The surface we are looking at was mostly helical, with a connecting loop at one edge and a bit of strand at another. It belonged to a Halobacterial output domain-containing protein from Pseudoalteromonas, possibly just one domain of it, and the binder covering it was a nanobody.

The target: MEVRFEKTSIITLESLREPVLSEVSDALYALQAAPNIEALVSVLGDDVELVDDMHFNIAIKLNYQHVAACLKVELKNNEEVIVTLNSYD

The starting nanobody, numbered sequentially rather than by an antibody scheme: QVQLQESGGGLVQPGGSLRLSCAASGFTFSDGYMRWYRQAPGEEREFVAFIFLLFDITNYADSVKGRFTISRDNGKNTLYLQMNSLKPEDTAVYFCVARQYKEPESWGQGTQVTVSS

This is the structural model for those sequences.
């Protein structure tokens, strides 16, 4: 899917630290590479949370129970998404 | 198989500049991310800079922000680190690191940077 960012998300990406930076990077690559949500879920599994027909979230986990960030994804059309990154740490 | 070769290290005075290069083979710049690490003698490896190749978004360690710039040339399949306002604390072996999604990281052999009067 074609990935675009909310402006504040670019600033957040430019301030991330390891290990969150690498985990976010892997999730964004998977999102870009996936042709649709079903393909994305087959790769990321339970890290993907469906919200409604137009929205889903990708949890960024540092360990089994620690969510350090979230990619909030809005479907704009069949192949384009807008991503908002929230960092919790 | 990904292979990385660093170059451009050397001896420089405090306040000087160096540009490191990392020539990559077996790695497509559209499919992953790259970073620079450094290691001083007796210390753990330290993150320096990161580039999101697909989105051209960069990230830096606080200790190098404003002084170092990561960049790339897709035509040459080469990653760069421009290091300005160098300090004795920047003395280290600098490593280029690449990762494609779901693959292990690949590390270069390192290039020595020495900042000394």
């Amino acid at each position: 899917m074609e990935v675009r960012f909310e402006k504040t998300s670019i600033i957040t990406l430019e301030s991330l630290r390891e290990p969150v930076l690498s985990e976010v990077s892997d999730a964004l690559y998977a999102l870009q590479a996936a042709p649709n949500i079903e393909a994305l879920v087959s790769v990321l599994g339970d890290d993907v949370e469906l919200v409604d027909d137009m929205h889903f979230n990708i949890a960024i986990k540092l360990n089994y129970q620690h969510v350090a960030a979230c990619l909030k994804v809005e479907l704009k059309n069949n192949e384009e998404v807008i991503v908002t990154l929230n960092s919790y740490d | 198989q990904v292979q990385l070769q660093e170059s451009g290290g050397g001896l420089v005075q405090p306040g000087g500049s160096l540009r490191l290069s990392c020539a990559a083979s077996g790695f497509t710049f559209s499919d992953g991310y790259m970073r620079w690490y450094r290691q001083a003698p007796g210390e753990e490896r330290e993150f320096v800079a990161f580039i999101f190749l697909l989105f051209d978004i960069t990230n830096y360690a606080d200790s190098v922000k404003g002084r170092f710039t990561i960049s790339r040339d897709n035509g040459k399949n080469t990653l760069y680190l421009q290091m300005n306002s160098l300090k004795p604390e920047d003395t280290a072996v600098y490593f280029c690191v690449a990762r494609q999604y779901k693959e292990p990281e690949s590390w270069g052999q390192g290039t020595q940077v020495t900042v000394s009067s």

Every structure and binding effect here was predicted by computation, and none was measured. Each candidate was built on, and compared with, the best design so far, which I'll call the template. Changes always refer to the binder.

## Candidate 1

We began in CDR1 with p.Tyr33Lys. The tyrosine rested on target Ser25 and hydrogen-bonded to target Asp26. Predicted binding dropped sharply. No reliable pose emerged, so although lysine could in principle pair with that aspartate, it apparently could not replace the ring in this setting.

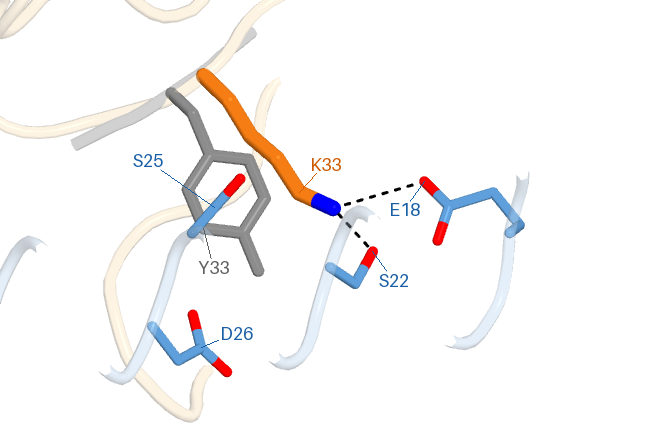
The p.Tyr33Lys change by target Glu18, Ser22, Ser25 and Asp26, with the old side chain gray, the new one orange and target residues blue. The close-ups each come from a single predicted structure, whose polar contacts are dashed; only those that persist from model to model count as bonds in the text.

## Candidate 2

Also in CDR1, p.Arg35Asn removed an arginine that made a salt bridge to target Glu18 and a hydrogen bond to target Ser22. Predicted affinity was about maintained, and the template stayed. Asparagine made no lasting contact, but binder Tyr33 picked up a hydrogen bond to Glu18, perhaps covering the loss.

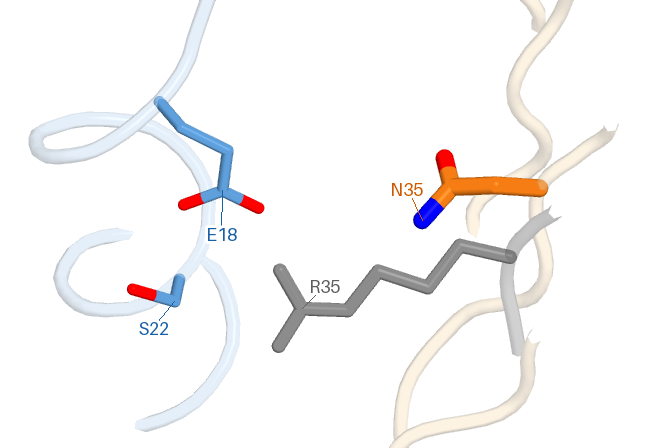
The p.Arg35Asn change near target Glu18 and Ser22.

## Candidate 3

Next, p.Asp31Lys reversed the charge of a CDR1 residue that only grazed target Tyr29. Honestly, this looked like a step backward in the prediction. The binder had no dependable placement, which so light a contact hardly explains.

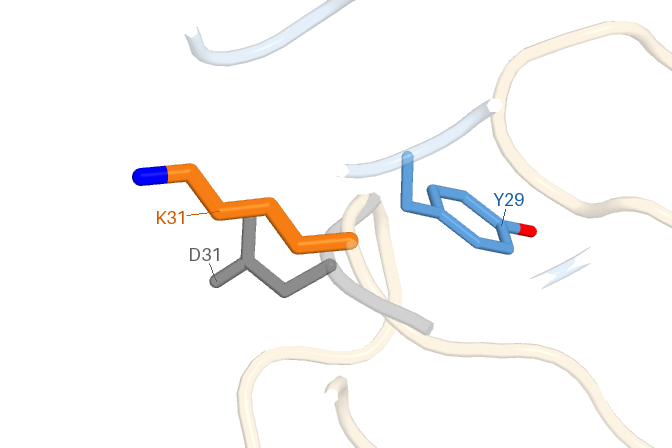
The p.Asp31Lys change beside target Tyr29.

## Candidate 4

In CDR2, p.Phe55Leu replaced a ring lying against target Val3, Phe5 and Leu28. Computed binding fell steeply, and no convincing complex formed. This hydrophobic patch, where strand met helix, probably needed more surface than leucine offered.

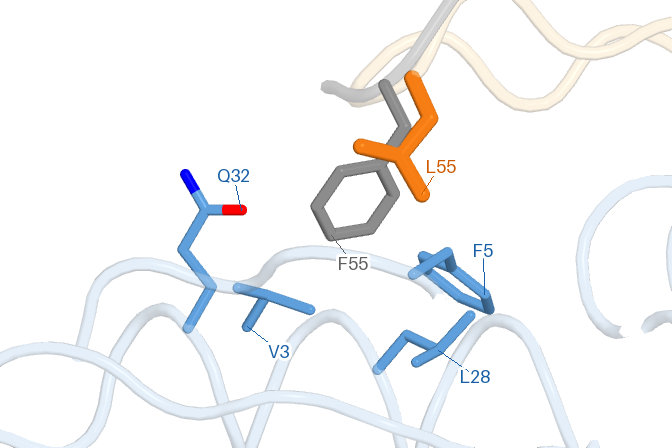
The p.Phe55Leu change among target Val3, Phe5, Leu28 and Gln32.

## Candidate 5

With p.Ile57Leu, only the branching changed, in a CDR2 side chain touching target Phe5 and Leu13. Modelled affinity decreased relative to the template. Leucine kept Leu13 but traded Phe5 for target Ile10, suggesting that shape mattered as well as hydrophobicity.

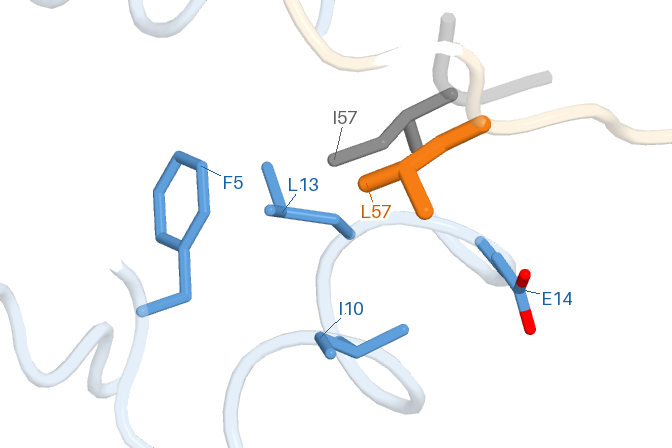
The p.Ile57Leu change with target Phe5, Ile10, Leu13 and Glu14.

## Candidate 6

Then came p.Tyr33Lys + p.Leu53Pro + p.Lys102Arg. Binder Tyr33 met target Ser25 and Asp26, Leu53 in CDR2 had no regular partner, and Lys102 in CDR3 brushed target Val43. This looked like a large predicted improvement, and all three changes entered the template.

Binder Lys33 now lay against target Ser22 and Ser25 and formed a salt bridge to Asp26, while binder Arg99 lost its own. The new Pro53 grazed target Ser25, and Arg102 skimmed target Asp26, Val43 and Leu44. Since Lys33 alone had fared badly, it seemed to need a companion, perhaps a proline stiffening CDR2, but this candidate could not apportion credit.

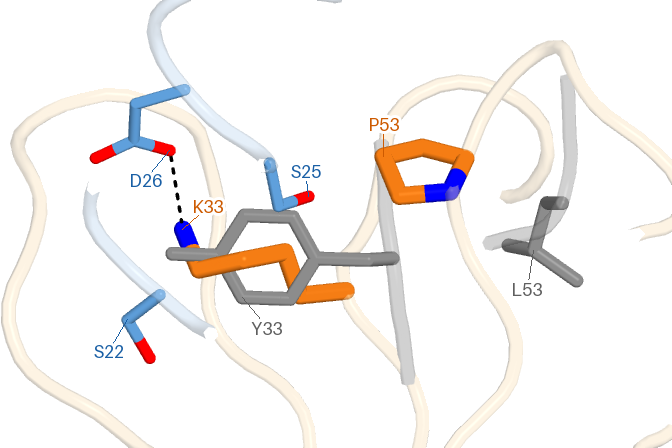
The p.Tyr33Lys and p.Leu53Pro changes near target Ser22, Ser25 and Asp26.

## Candidate 7

In CDR3, p.Glu105Ala trimmed a glutamate with no consistent target contact. Predicted binding stayed level, and the change was not kept. Alanine also stood clear, and although the backbone of binder Arg102 gained a hydrogen bond to target Asp26, position 105 seemed to matter little.

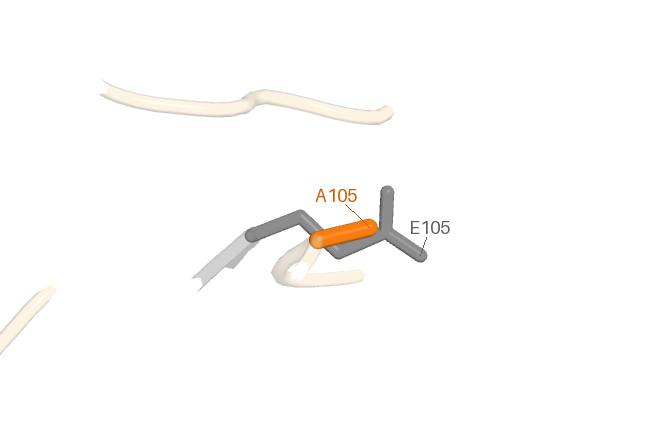
The p.Glu105Ala change, with no target residue close enough to draw.

## Candidate 8

Back in CDR2, p.Asn59Val replaced an asparagine that hydrogen-bonded to target Arg17 and the backbone of target Leu13 and Leu16, and touched target Glu14. Predicted affinity increased, and Val59 joined the template. Valine gave up those bonds and nestled against target Glu14 and Leu21. Hydrogen bonds at an interface must repay the cost of shedding water, so nonpolar packing may have been the better bargain.

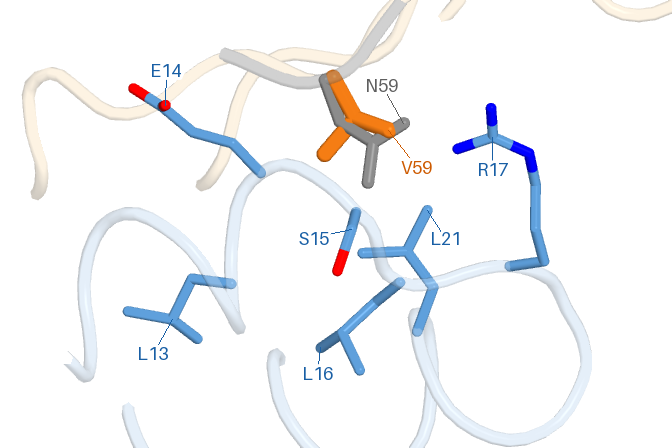
The p.Asn59Val change by target Leu13, Glu14, Leu16, Arg17 and Leu21.

## Candidate 9

With p.Lys33Pro, we removed the lysine that lay on target Ser22 and Ser25 and paired with Asp26. Honestly, the model made this a long step backward. Proline touched only target Tyr29, and binder Phe52 slipped off target Leu13 and Leu21. Binder Arg99 regained Asp26, but that apparently could not offset the lost reach and disturbed packing.

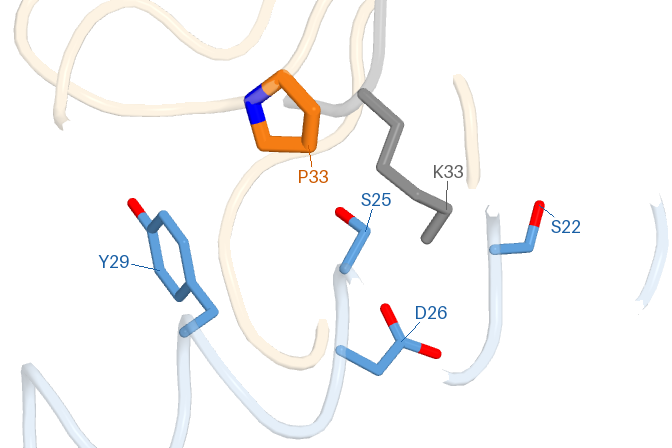
The p.Lys33Pro change with target Ser22, Ser25, Asp26 and Tyr29.

## Candidate 10

Here we had p.Pro53Asp + p.Ile57Val + p.Arg102His. The proline grazed target Ser25, the isoleucine sat on target Phe5 and Leu13, and the arginine brushed target Val43. Computed binding dropped heavily.

Binder Asp53 made a backbone hydrogen bond to target Tyr29, and His102 had no stable partner. Binder Val57 touched target Ile10, Leu13 and Glu14 but, like leucine earlier, missed Phe5. Any of the three changes could have contributed.

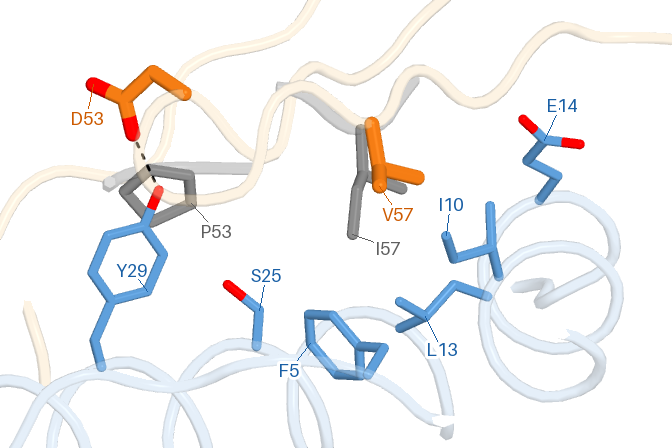
The p.Ile57Val and p.Pro53Asp changes with target Phe5, Ile10, Leu13, Glu14, Ser25 and Tyr29.

## Candidate 11

The change p.Phe55Tyr added a hydroxyl to the ring contacting target Val3, Phe5, Leu28 and Gln32. Expected affinity decreased against the template. Tyrosine held Val3 and Phe5 but lost the helix residues Leu28 and Gln32. Taken with the leucine result, this suggested a site fitted to a large, wholly nonpolar ring.

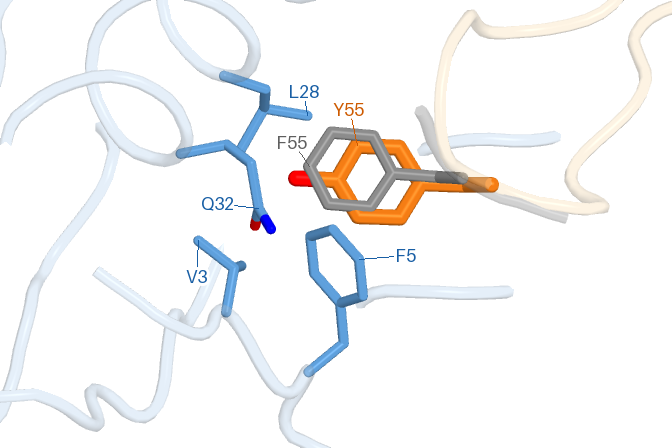
The p.Phe55Tyr change among target Val3, Phe5, Leu28 and Gln32.

## Candidate 12

In CDR3, p.Arg99Gln replaced an arginine that had no lasting contact in this template. Honestly, this looked like a predicted improvement, and Gln99 was carried forward. Glutamine just reached target Ser22, and binder Tyr101 regained target Ala30. With binder Lys33 already serving target Asp26, shedding a spare positive charge may have helped.

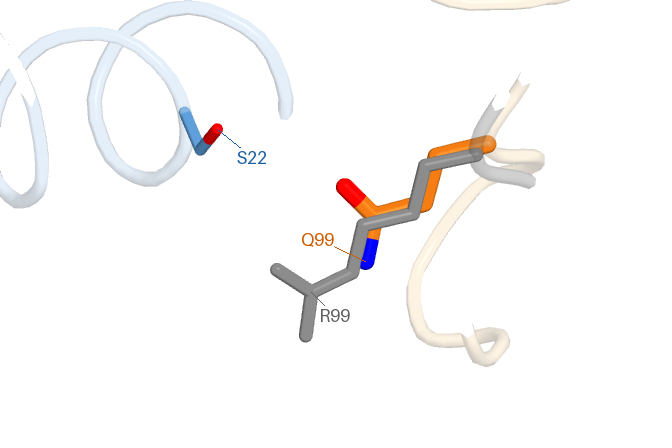
The p.Arg99Gln change near target Ser22.

## Candidate 13

In CDR2, p.Phe50Glu swapped a ring resting on target Leu21 for an acid. Predicted binding plunged, and no trustworthy pose was found. Burying a carboxylate against leucine, near target Glu18, would probably be costly.

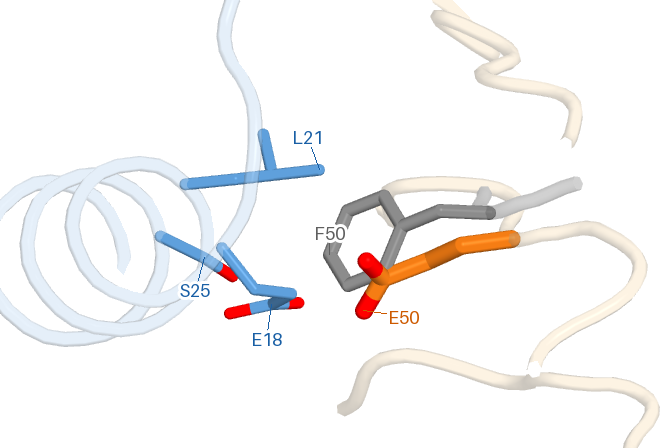
The p.Phe50Glu change by target Glu18, Leu21 and Ser25.

## Candidate 14

With p.Arg35Ser, we returned to the arginine bonded to target Glu18 and Ser22. Modelled affinity decreased greatly from the template's. Serine made no steady contact, and the binder adopted a different pose. Asparagine had been tolerated here, but binder Tyr33 was then available to reach Glu18. Without that tyrosine, the arginine may have become a necessary anchor.

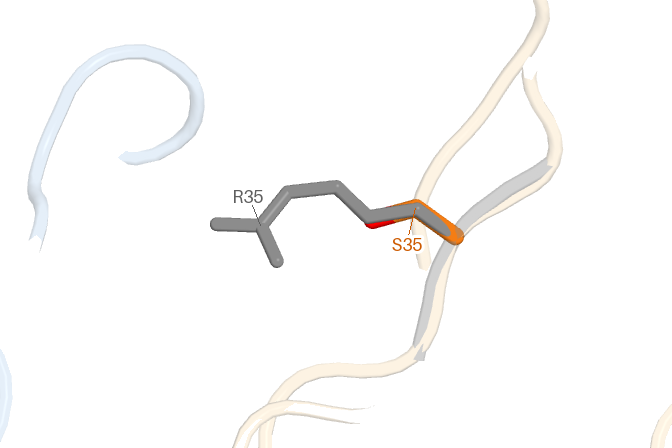
The p.Arg35Ser change, with the old binder laid onto the new pose and no target residue close enough to draw.

## Candidate 15

Next was p.Asp31Ser + p.Arg35Tyr + p.Phe50Ile. The aspartate by now leaned on and hydrogen-bonded to target Tyr29, the arginine held target Glu18 and Ser22, and the phenylalanine covered target Leu21. In the prediction, this looked like a major step backward. No credible pose remained, perhaps because several supports went at once, and I can't single one out.

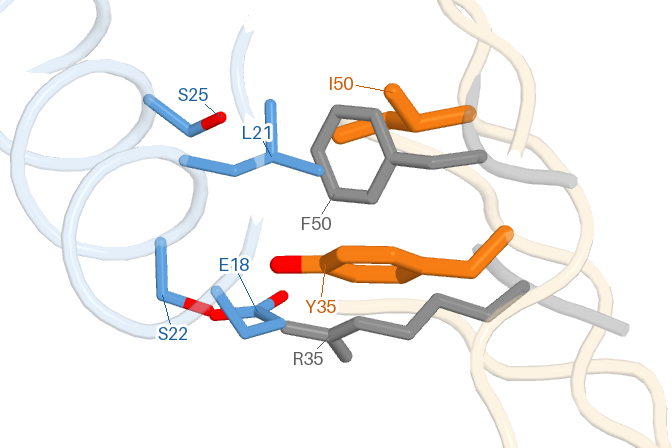
The p.Phe50Ile and p.Arg35Tyr changes near target Glu18, Leu21, Ser22 and Ser25.

## Candidate 16

In p.Asp31Lys + p.Lys33Tyr + p.Arg102Met, the outgoing aspartate bonded to target Tyr29, the lysine engaged target Ser22, Ser25 and Asp26, and the arginine skimmed target Asp26, Val43 and Leu44. Computed binding fell a long way. The complex was too uncertain to interpret. Lysine at binder position 31 had already hurt alone, making it a suspect, though the other changes were not cleared.

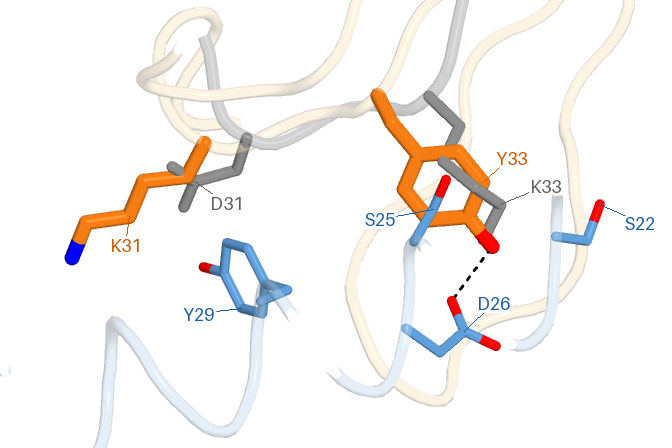
The p.Lys33Tyr and p.Asp31Lys changes with target Ser22, Ser25, Asp26 and Tyr29.

## Candidate 17

The change p.Pro53Leu restored the original residue where proline only grazed target Ser25. Predicted affinity decreased sharply against the template.

Leucine found no regular partner, and CDR1 contacts shifted: binder Asp31 lost its hydrogen bond to target Tyr29, Lys33 came off target Ser25, and Arg35 lost its hydrogen bond to target Ser22. This isolated the proline's contribution, which probably lay in shaping the loops. As in the first candidate, Lys33 fared badly alongside Leu53.

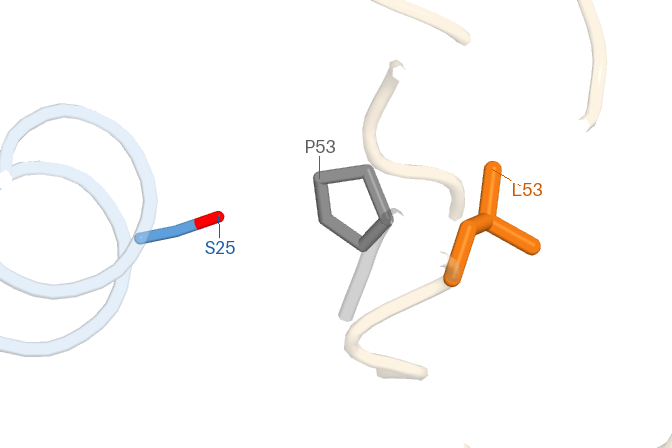
The p.Pro53Leu change beside target Ser25.

## Candidate 18

In CDR2, p.Leu54Phe enlarged a side chain lying on target Tyr29 and Gln32. Honestly, the prediction looked like a wash, and the template kept leucine. Phenylalanine touched the same residues, suggesting room for extra bulk but no reward for it.

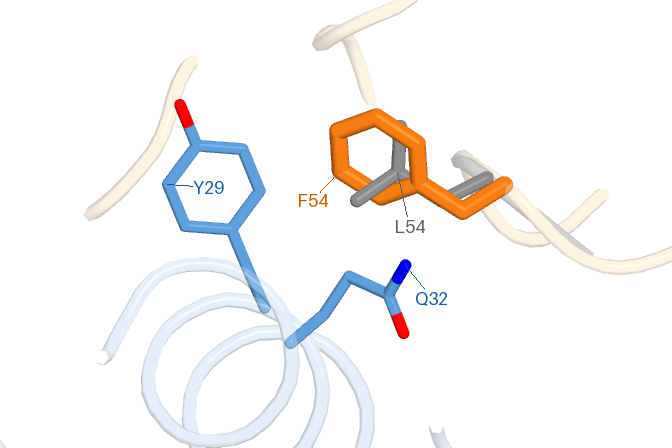
The p.Leu54Phe change against target Tyr29 and Gln32.

## What the target wanted

The best design was candidate 12, carrying p.Tyr33Lys + p.Leu53Pro + p.Asn59Val + p.Arg99Gln + p.Lys102Arg. Its interface was modelled with confidence, and it was predicted to bind far better than the start.

Its sequence: QVQLQESGGGLVQPGGSLRLSCAASGFTFSDGKMRWYRQAPGEEREFVAFIFPLFDITVYADSVKGRFTISRDNGKNTLYLQMNSLKPEDTAVYFCVAQQYREPESWGQGTQVTVSS

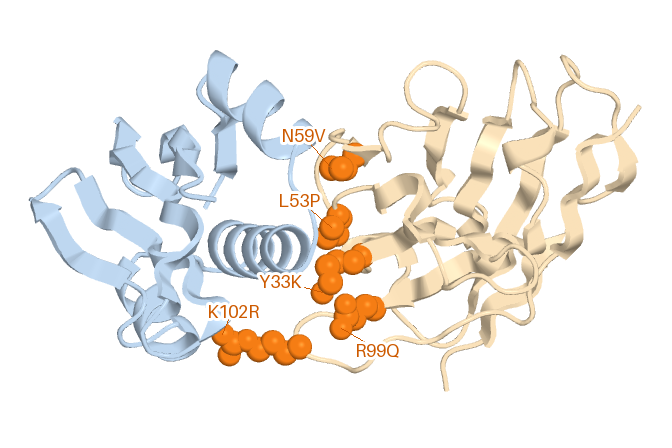
The whole final complex, with the target pale blue, the binder pale orange and side chains that differ from the start as orange spheres.

The predictions favored a hydrophobic CDR2. Binder Phe55 covered target Val3, Phe5, Leu28 and Gln32, Ile57 reached target Phe5 and Leu13, and Phe50 and Val59 met target Leu21. Binder Phe52, never varied, spanned target Leu13, Leu21, Ser25 and Leu28, while position 54 accepted leucine or phenylalanine.

Beside that core, they favored matched polar partners: binder Lys33 for target Asp26, provided Pro53 accompanied it, Arg35 for target Glu18, and Asp31 for target Tyr29. Neutral glutamine was preferred at binder position 99. Binder Tyr60 and Asp62 held target Arg17, and Tyr101 lay on target Asp26, Tyr29 and Ala30, though none of these was varied.

They argued against an acid at binder position 50, lysine at 31, proline at 33, serine at 35 and a return to leucine at 53. At positions 55 and 57, even close chemical relatives were predicted to weaken binding.